Biochemist: The target is flavin-dependent thymidylate synthase: MKIRLINHPRDPDRICAAAALSCYSREPSAAIFENITDENARKAIAKIVGMGHLSVIEHANFTFSIEGVSRALTHQLVRHRIASYSQQSQRYVSMDRAEYIVPPSIAADPESLRRYEALMDVIWKEYAKLCENAPKEDARYVLPNACNTNITVTMNARELWHFFTLRCCRRAQWEIRKMAWYMLEAARKTSPILFENAGPACVRGPCPEGEYSCGKPVRKGETPSDLDEEVLVGKPSQE

The starting binder is a nanobody, numbered sequentially along its chain: QVQLQESGGGLVQAGGSLRLSCAASGNTSRINSMGWYRQAPGKEREFVAAIPRLGSAVYADSVKGRFTISRDNAKNTVYLQMNSLKPEDTAVYYCASVSLDYWGQGTQVTVSS

In silico complex, binder last:
């Protein structure tokens, strides 16, 4: 999995602070942007976030290049509707090489890993045979959820906060959780004020999951060391 | 059709380190996960570590935190960095493809005292 922040505004923290203060100032946002201190930007953002007035952080957009993830992940990711997506097409791009994601729970048992990969080898052999007599857009129907893909995503800072709240949690699926943490680390580097309290809900208070709590709250500014492990959390509701 | 060549074994004192290499040659296009296995005298071969092309590395509990598996897909080479070696790590170490039953000839690792 490879995550790159490839585009962001100049000074995203200052843009959002200027937007917030301009609602209550005679000065235009351009003047506020040029003159605001980091201390005053932090205070303005903390106040607006603390009041739940998150529309002002929508002014900062972040574009990520995401590589080496499964189609199962992208099916979850695109449910976050306040975003723009461009995904690698199986209609136009050949899947000649058997590239797929192996979940940690499958990899942890050598026999399961062997069976998983043996099945993937059969699938790609059959995919290659189907491509001899059928269009790639039809032959792709045999390709698995584990199939590797690339995707570009753009989200504003408000949507990123929501995404990180849901997907950085240990109860989230391991693959999208790993991606969410990598995205959060990249966002913190460019926008430390906007994202200092971003992450799972347990960064900001008690776990909202109650009896389904994982029991391992994340501290502010901390990155979990267990991102390459399948984390077992309390049994979810049947779905 | 595929050959696996291990290197980097040898004699080391307890607490020392070794790095094993495994180079794959031939038609490697079907190889996905590569692994390390070991066999001590009079014991059955046991799993040590595996690494898929895309995904997280996996370790046996006995080596977790001490050993690190990595790969260079451009060179078709897998590495095993063995740190904090113990006498019980003494074995012949084999490189293998996980699903395709390709095995190297093995390299001896001996950890003294």
């Amino acid at each position: 999995m490879k995550i790159r922040l490839i585009n962001h505004p100049r000074d995203p923290d200052r843009i959002c602070a200027a937007a917030a203060l301009s609602c209550y100032s005679r000065e235009p946002s351009a003047a506020i942007f040029e003159n605001i201190t980091d201390e005053n930007a932090r205070k303005a953002i903390a106040k607006i976030v603390g009041m739940g007035h998150l529309s002002v952080i929508e002014h900062a957009n972040f574009t990520f290049s995401i590589e080496g993830v499964s189609r199962a992940l992208t099916h979850q990711l695109v449910r976050h509707r306040i975003a723009s997506y461009s995904q690698q097409s199986q209609r136009y791009v050949s899947m000649d090489r058997a590239e797929y994601i192996v979940p940690p729970s499958i990899a942890a048992d050598p026999e399961s890993l062997r069976r998983y990969e043996a099945l993937m080898d059969v699938i790609w052999k059959e995919y290659a045979k189907l491509c001899e007599n059928a269009p790639k857009e039809d032959a792709r129907y045999v390709l698995p959820n584990a199939c590797n893909t690339n995707i570009t995503v753009t989200m504003n800072a408000r949507e990123l906060w929501h995404f990180f709240t849901l997907r950085c949690c240990r109860r989230a699926q391991w693959e999208i959780r790993k991606m969410a943490w990598y995205m959060l680390e990249a966002a913190r580097k460019t926008s430390p004020i906007l994202f200092e309290n971003a992450g799972p809900a347990c960064v900001r208070g008690p776990c909202p999951e109650g009896e389904y709590s994982c029991g391992k709250p994340v501290r502010k500014g901390e990155t979990p060391s267990d991102l390459d492990e399948e984390v077992l959390v309390g049994k979810p509701s049947q779905e | 059709q595929v050959q696996l060549q291990e290197s980097g074994g040898g004699l080391v004192q307890a607490g020392g380190s070794l790095r094993l290499s495994c180079a794959a040659s031939g038609n490697t296009s079907r190889i996905n996960s590569m692994g390390w296995y070991r066999q001590a005298p009079g014991k059955e071969r046991e799993f040590v570590a595996a690494i898929p092309r895309l995904g997280s590395a996996v370790y046996a509990d006995s080596v977790k935190g001490r050993f690190t598996i990595s790969r260079d897909n451009a060179k078709n080479t897998v590495y095993l960095q063995m740190n904090s070696l113990k006498p019980e790590d003494t074995a012949v170490y084999y490189c293998a493809s996980v699903s395709l039953d390709y095995w190297g000839q093995g390299t001896q690792v001996t950890v003294s005292s």

Where do they meet?

Structural biologist: On a target surface that includes a loop from Glu99 to Val102 and helical residues from Pro104 to Asp121. All structures and outcomes here are computed, with each mutation's effect inferred from a predicted complex rather than measured.

Biochemist: The first trial gives the binder aspartate in place of Ser29, glutamate in place of Ser33 and glycine in place of Ser56. What happens to binding?

Structural biologist: It is predicted to weaken, with no reliable pose. Ser33 in CDR1 hydrogen-bonds to the target's Glu117, which glutamate could repel, but three simultaneous mutations leave the cause open.

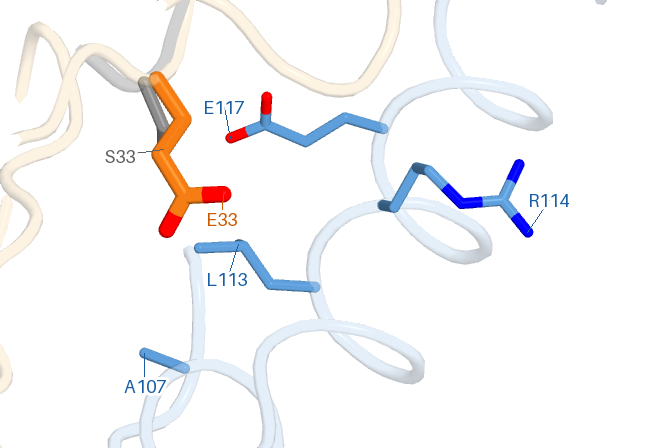
Glutamate in place of Ser33, overlaid on the earlier pose near Leu113 and Glu117, with the old side chain gray, the new orange and target residues blue. Only one of the repeated predictions is pictured each time, with dashes for its possible hydrogen bonds; the text counts only contacts that most of the models share.

Biochemist: Claim: arginine in place of Asn32 makes a better binder. Agree?

Structural biologist: Agree, as predicted, and it becomes the running best. Asn32 hydrogen-bonds to the target's Tyr100 and Glu117. Arginine gives up those bonds, still lies against both residues, and reaches Asp121 for a salt bridge, which may explain the gain. The pose also shifts, and the binder's Arg30 loses its own bridge to Asp121.

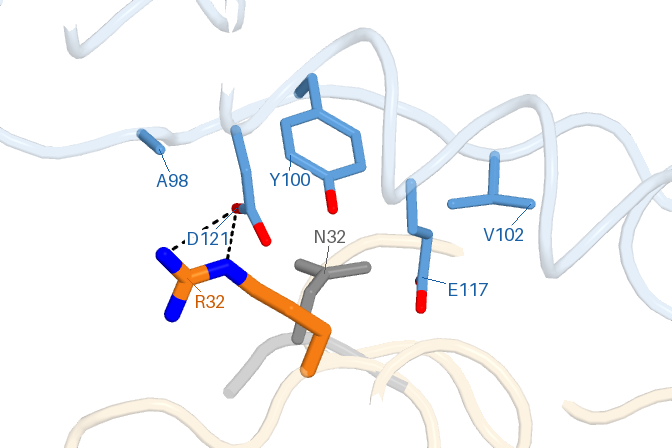
Arginine in place of Asn32, with the target's Tyr100, Glu117 and Asp121.

Biochemist: With leucine in place of Arg32, threonine in place of Ser56 and asparagine in place of Ser99, where does the variant land?

Structural biologist: Far below the running best, with no dependable predicted pose. Leucine cannot bridge to Asp121. The other mutations may disturb hydrogen bonds from Ser56 in CDR2 to the target's Lys178 and Asp228, and from Ser99 in CDR3 to Glu117.

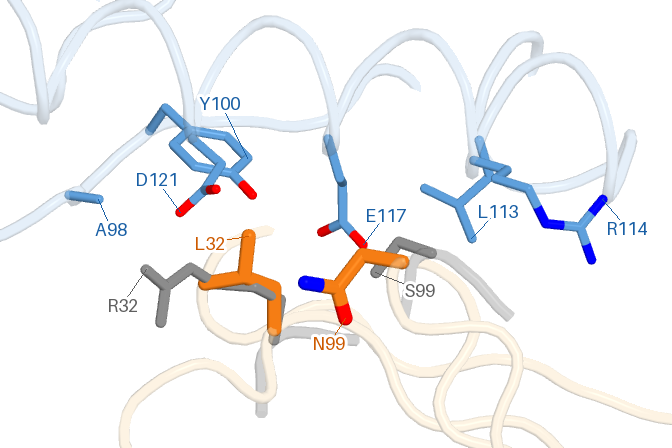
Leucine in place of Arg32 and asparagine in place of Ser99, with the target's Tyr100, Glu117 and Asp121.

Biochemist: Valine in place of Ser33, threonine in place of Pro52 and isoleucine in place of Leu54 would impair recognition. True?

Structural biologist: True, severely; the prediction yields no convincing complex. Valine lacks the hydroxyl that serine offers Glu117, while both CDR2 mutations alter residues resting on the target's loop.

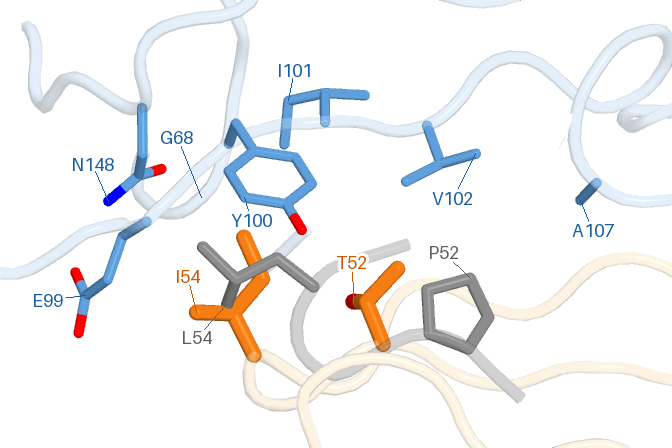
Isoleucine in place of Leu54 and threonine in place of Pro52, with the target's Glu99, Tyr100, Val102 and Asn148.

Biochemist: Say we put phenylalanine in place of Leu54. Gain, loss or no real change?

Structural biologist: A predicted loss. Leucine nestles against the target's Glu99, Tyr100 and Asn148, whereas phenylalanine keeps only Glu99. The flat, larger ring seems a poorer fit.

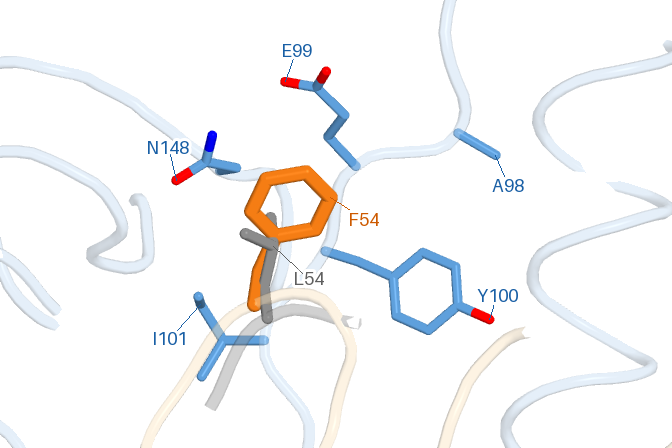
Phenylalanine in place of Leu54, with the target's Glu99, Tyr100 and Asn148.

Biochemist: Does leucine in place of Pro52 improve binding, or is it a liability?

Structural biologist: A large predicted liability, leaving the pose uncertain. Proline sits against the target's Val102. Leucine is also nonpolar, so greasiness alone appears insufficient.

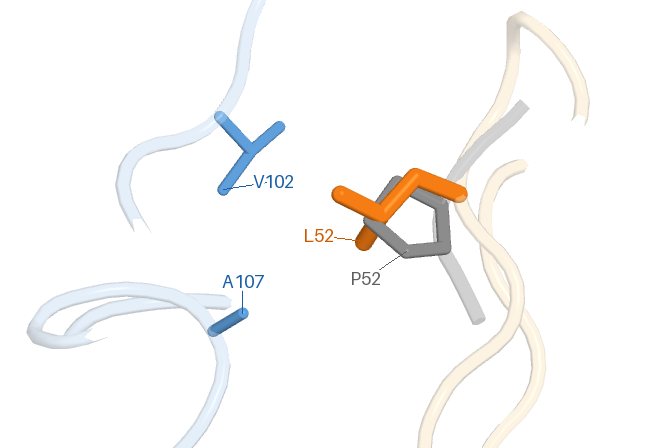
Leucine in place of Pro52, with the target's Val102 and Ala107.

Biochemist: What consequence does glutamate in place of Val58 have?

Structural biologist: Predicted binding becomes much weaker, without a trustworthy pose. This CDR2 valine covers the target's Pro104, Ala107 and Ala108, a nonpolar patch where burying a carboxylate would probably be costly.

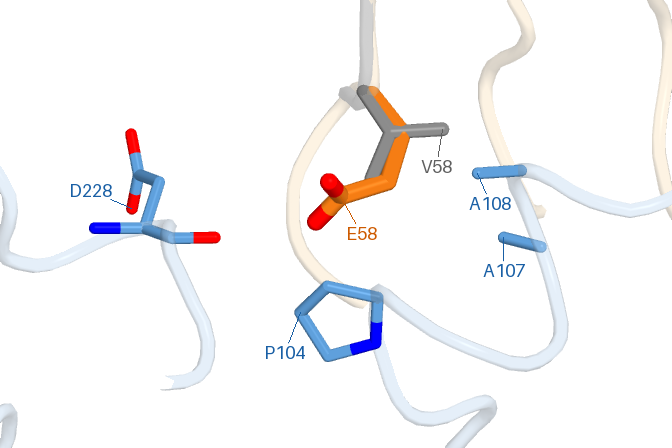
Glutamate in place of Val58, overlaid on the earlier pose beside the target's Pro104, Ala107 and Ala108.

Biochemist: Claim: threonine in place of Pro52, on its own, beats the running best. Agree?

Structural biologist: Disagree; it is expected to bind far worse, with no credible placement against Val102. This mutation alone could account for the earlier triple's result, though that doesn't clear its companions.

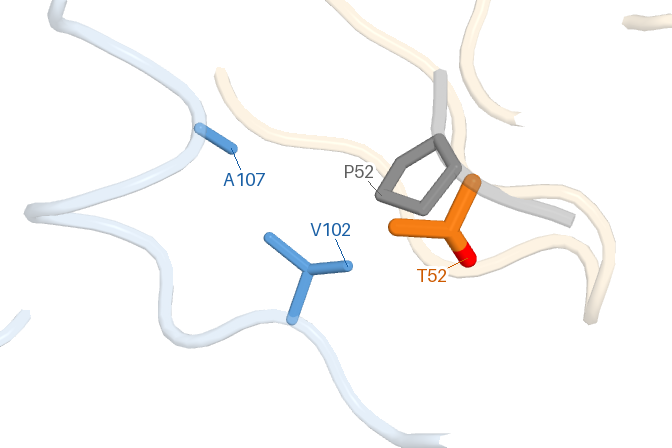
Threonine in place of Pro52, with the target's Val102 and Ala107.

Biochemist: And where does serine in place of Pro52 land?

Structural biologist: Far below the running best, again without a settled predicted pose. Serine is small, so crowding at Val102 can't be the whole story. Proline's ring may hold CDR2 in a suitable shape.

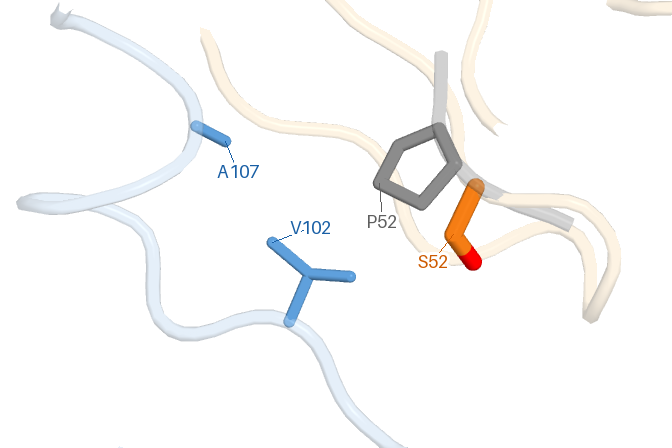
Serine in place of Pro52, with the target's Val102 and Ala107.

Biochemist: Alanine in place of Val58 would impair recognition. True?

Structural biologist: Not true; predicted recognition improves, and this becomes the running best. Alanine keeps valine's contacts with Pro104, Ala107 and Ala108. The binder's Ala50 now meets Ala107, Ser56 meets Trp174, and Leu54 regains a backbone hydrogen bond with Val102. The smaller side chain may let CDR2 settle closer.

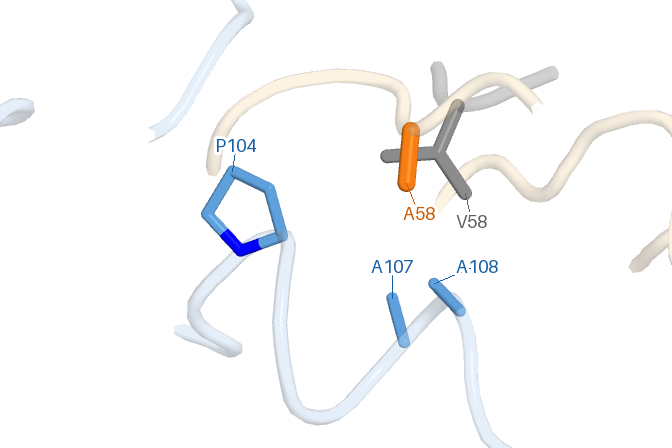
Alanine in place of Val58, with the target's Pro104, Ala107 and Ala108.

Biochemist: Say we put aspartate in place of Ser33, glutamate in place of Pro52 and arginine in place of Ser56. Gain or loss?

Structural biologist: A large predicted loss, with no well-defined complex. Acids replace the residues facing the target's Glu117 and Val102, and a long cation replaces serine beside Lys178. Any of these could contribute.

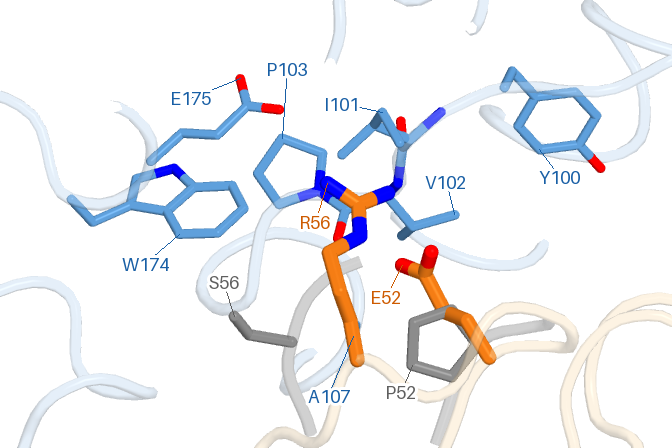
Arginine in place of Ser56 and glutamate in place of Pro52, overlaid on the earlier pose near the target's Val102 and Trp174.

Biochemist: Is leucine in place of Gly55 an improvement or a liability?

Structural biologist: A large predicted liability, with no reliable pose. This CDR2 glycine only grazes the target's Ile101 and Val102. There may be no room for leucine, or the turn may need glycine's flexibility.

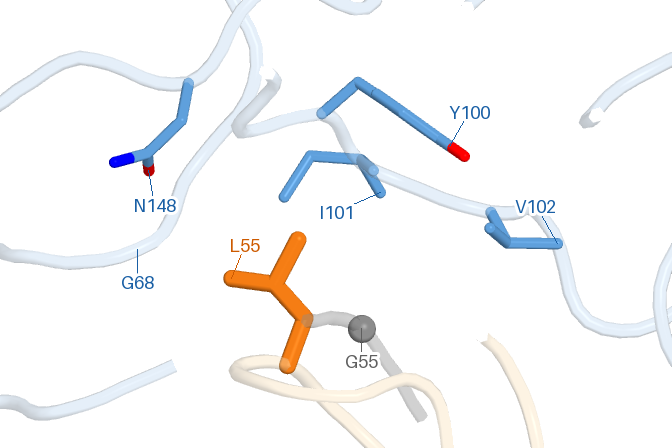
Leucine in place of Gly55, with the target's Ile101 and Val102.

Biochemist: What follows from aspartate in place of Ser29, asparagine in place of Arg32 and threonine in place of Ser33?

Structural biologist: Predicted binding strengthens, giving a new running best. Position 29 makes no stable contact either way. The restored Asn32 trades the Asp121 bridge for a hydrogen bond to Glu117 and contact with Tyr100. Thr33 preserves serine's bonds to Glu117 and contact with Leu113. Elsewhere, the binder's Ser99 gains a bond to Leu113's backbone, while Ser56 lets go of Asp228. No single mutation can take the credit.

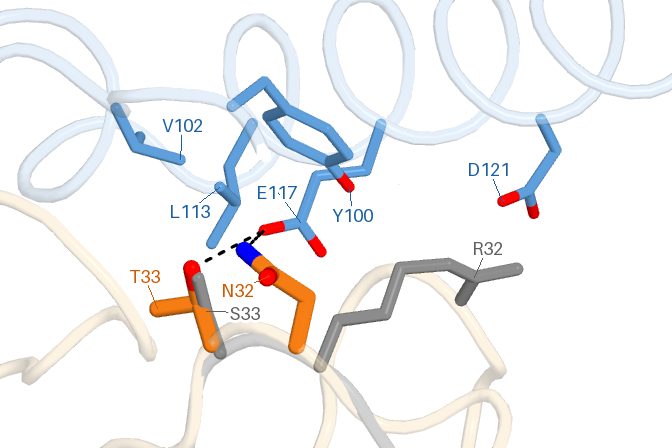
Threonine in place of Ser33 and asparagine in place of Arg32, with the target's Tyr100, Leu113, Glu117 and Asp121.

Biochemist: Claim: aspartate in place of Pro52 makes a better binder. Agree?

Structural biologist: Disagree; it is predicted to bind worse. Aspartate keeps the Val102 contact and adds a hydrogen bond to that residue's backbone. But the binder's Asn32, Ala50 and Leu54 lose packing against Glu117, Ala107 and Glu99 respectively, consistent with proline helping to position the interface.

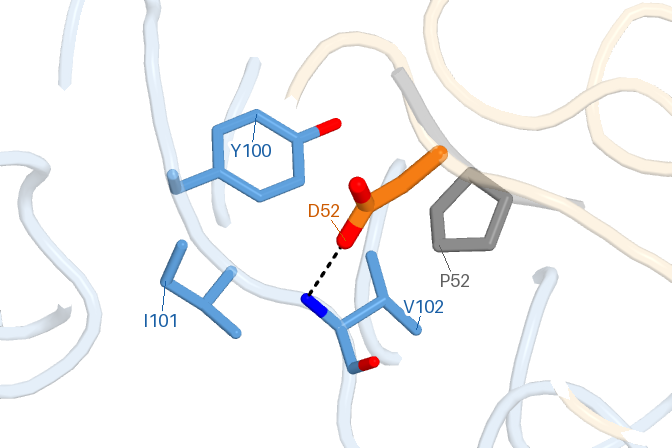
Aspartate in place of Pro52, with the target's Tyr100, Ile101 and Val102.

Biochemist: Where do we land with alanine in place of Gly55, glycine in place of Ser56 and asparagine in place of Ala58?

Structural biologist: Far below the running best, with no convincing predicted pose. Position 55 gains bulk, position 56 loses its hydroxyl for the target's Lys178, and a polar amide faces Pro104 and Ala108. Their effects can't be separated.

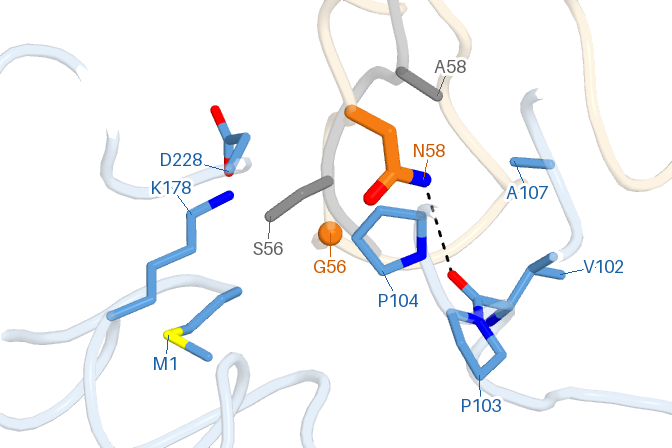
Asparagine in place of Ala58 and glycine in place of Ser56, with the target's Pro104, Ala107 and Lys178.

Biochemist: Aspartate in place of Arg30 would impair recognition. True?

Structural biologist: Not true; predicted recognition stays about level, and the running best stands. Arg30 in CDR1 is again bridging to the target's Asp121, whereas aspartate has no lasting contact. That bridge apparently contributes little.

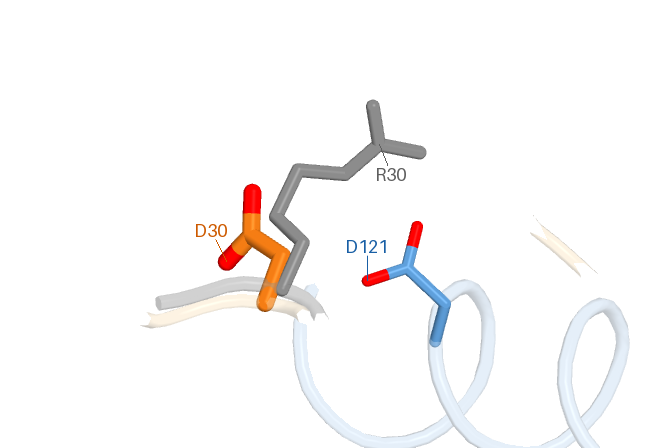
Aspartate in place of Arg30, with the target's Asp121.

Biochemist: Which design is best overall?

Structural biologist: The one carrying Asp29, Thr33 and Ala58, with the original Asn32 restored: QVQLQESGGGLVQAGGSLRLSCAASGNTDRINTMGWYRQAPGKEREFVAAIPRLGSAAYADSVKGRFTISRDNAKNTVYLQMNSLKPEDTAVYYCASVSLDYWGQGTQVTVSS

It is predicted to bind far better than the start, though confidence in its interface is only moderate.

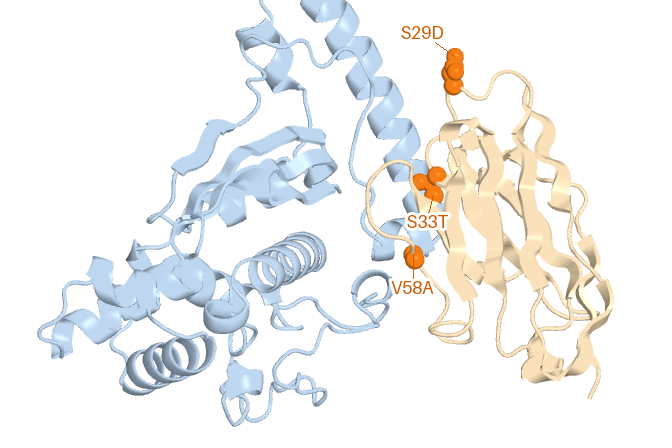
The final complex, target pale blue and binder pale orange, with side chains that differ from the start as orange spheres.

Biochemist: So what does this target want from a binder?

Structural biologist: The predictions favor neutral hydrogen-bonding side chains around the target's Glu117, supplied by Asn32, Thr33 and Ser99, though arginine also serves at 32. In CDR2 they favor Pro52 against Val102, Leu54 along the target's loop, glycine at 55 and a small nonpolar alanine at 58 over Pro104 and Ala108. Ser56 suits Trp174 and Lys178, but is never varied alone.

They argue against replacing Pro52, adding bulk at 54 or 55, putting an acid at 58 and, less certainly, putting one at 33. A close CDR2 fit appears to matter more than Arg30's salt bridge.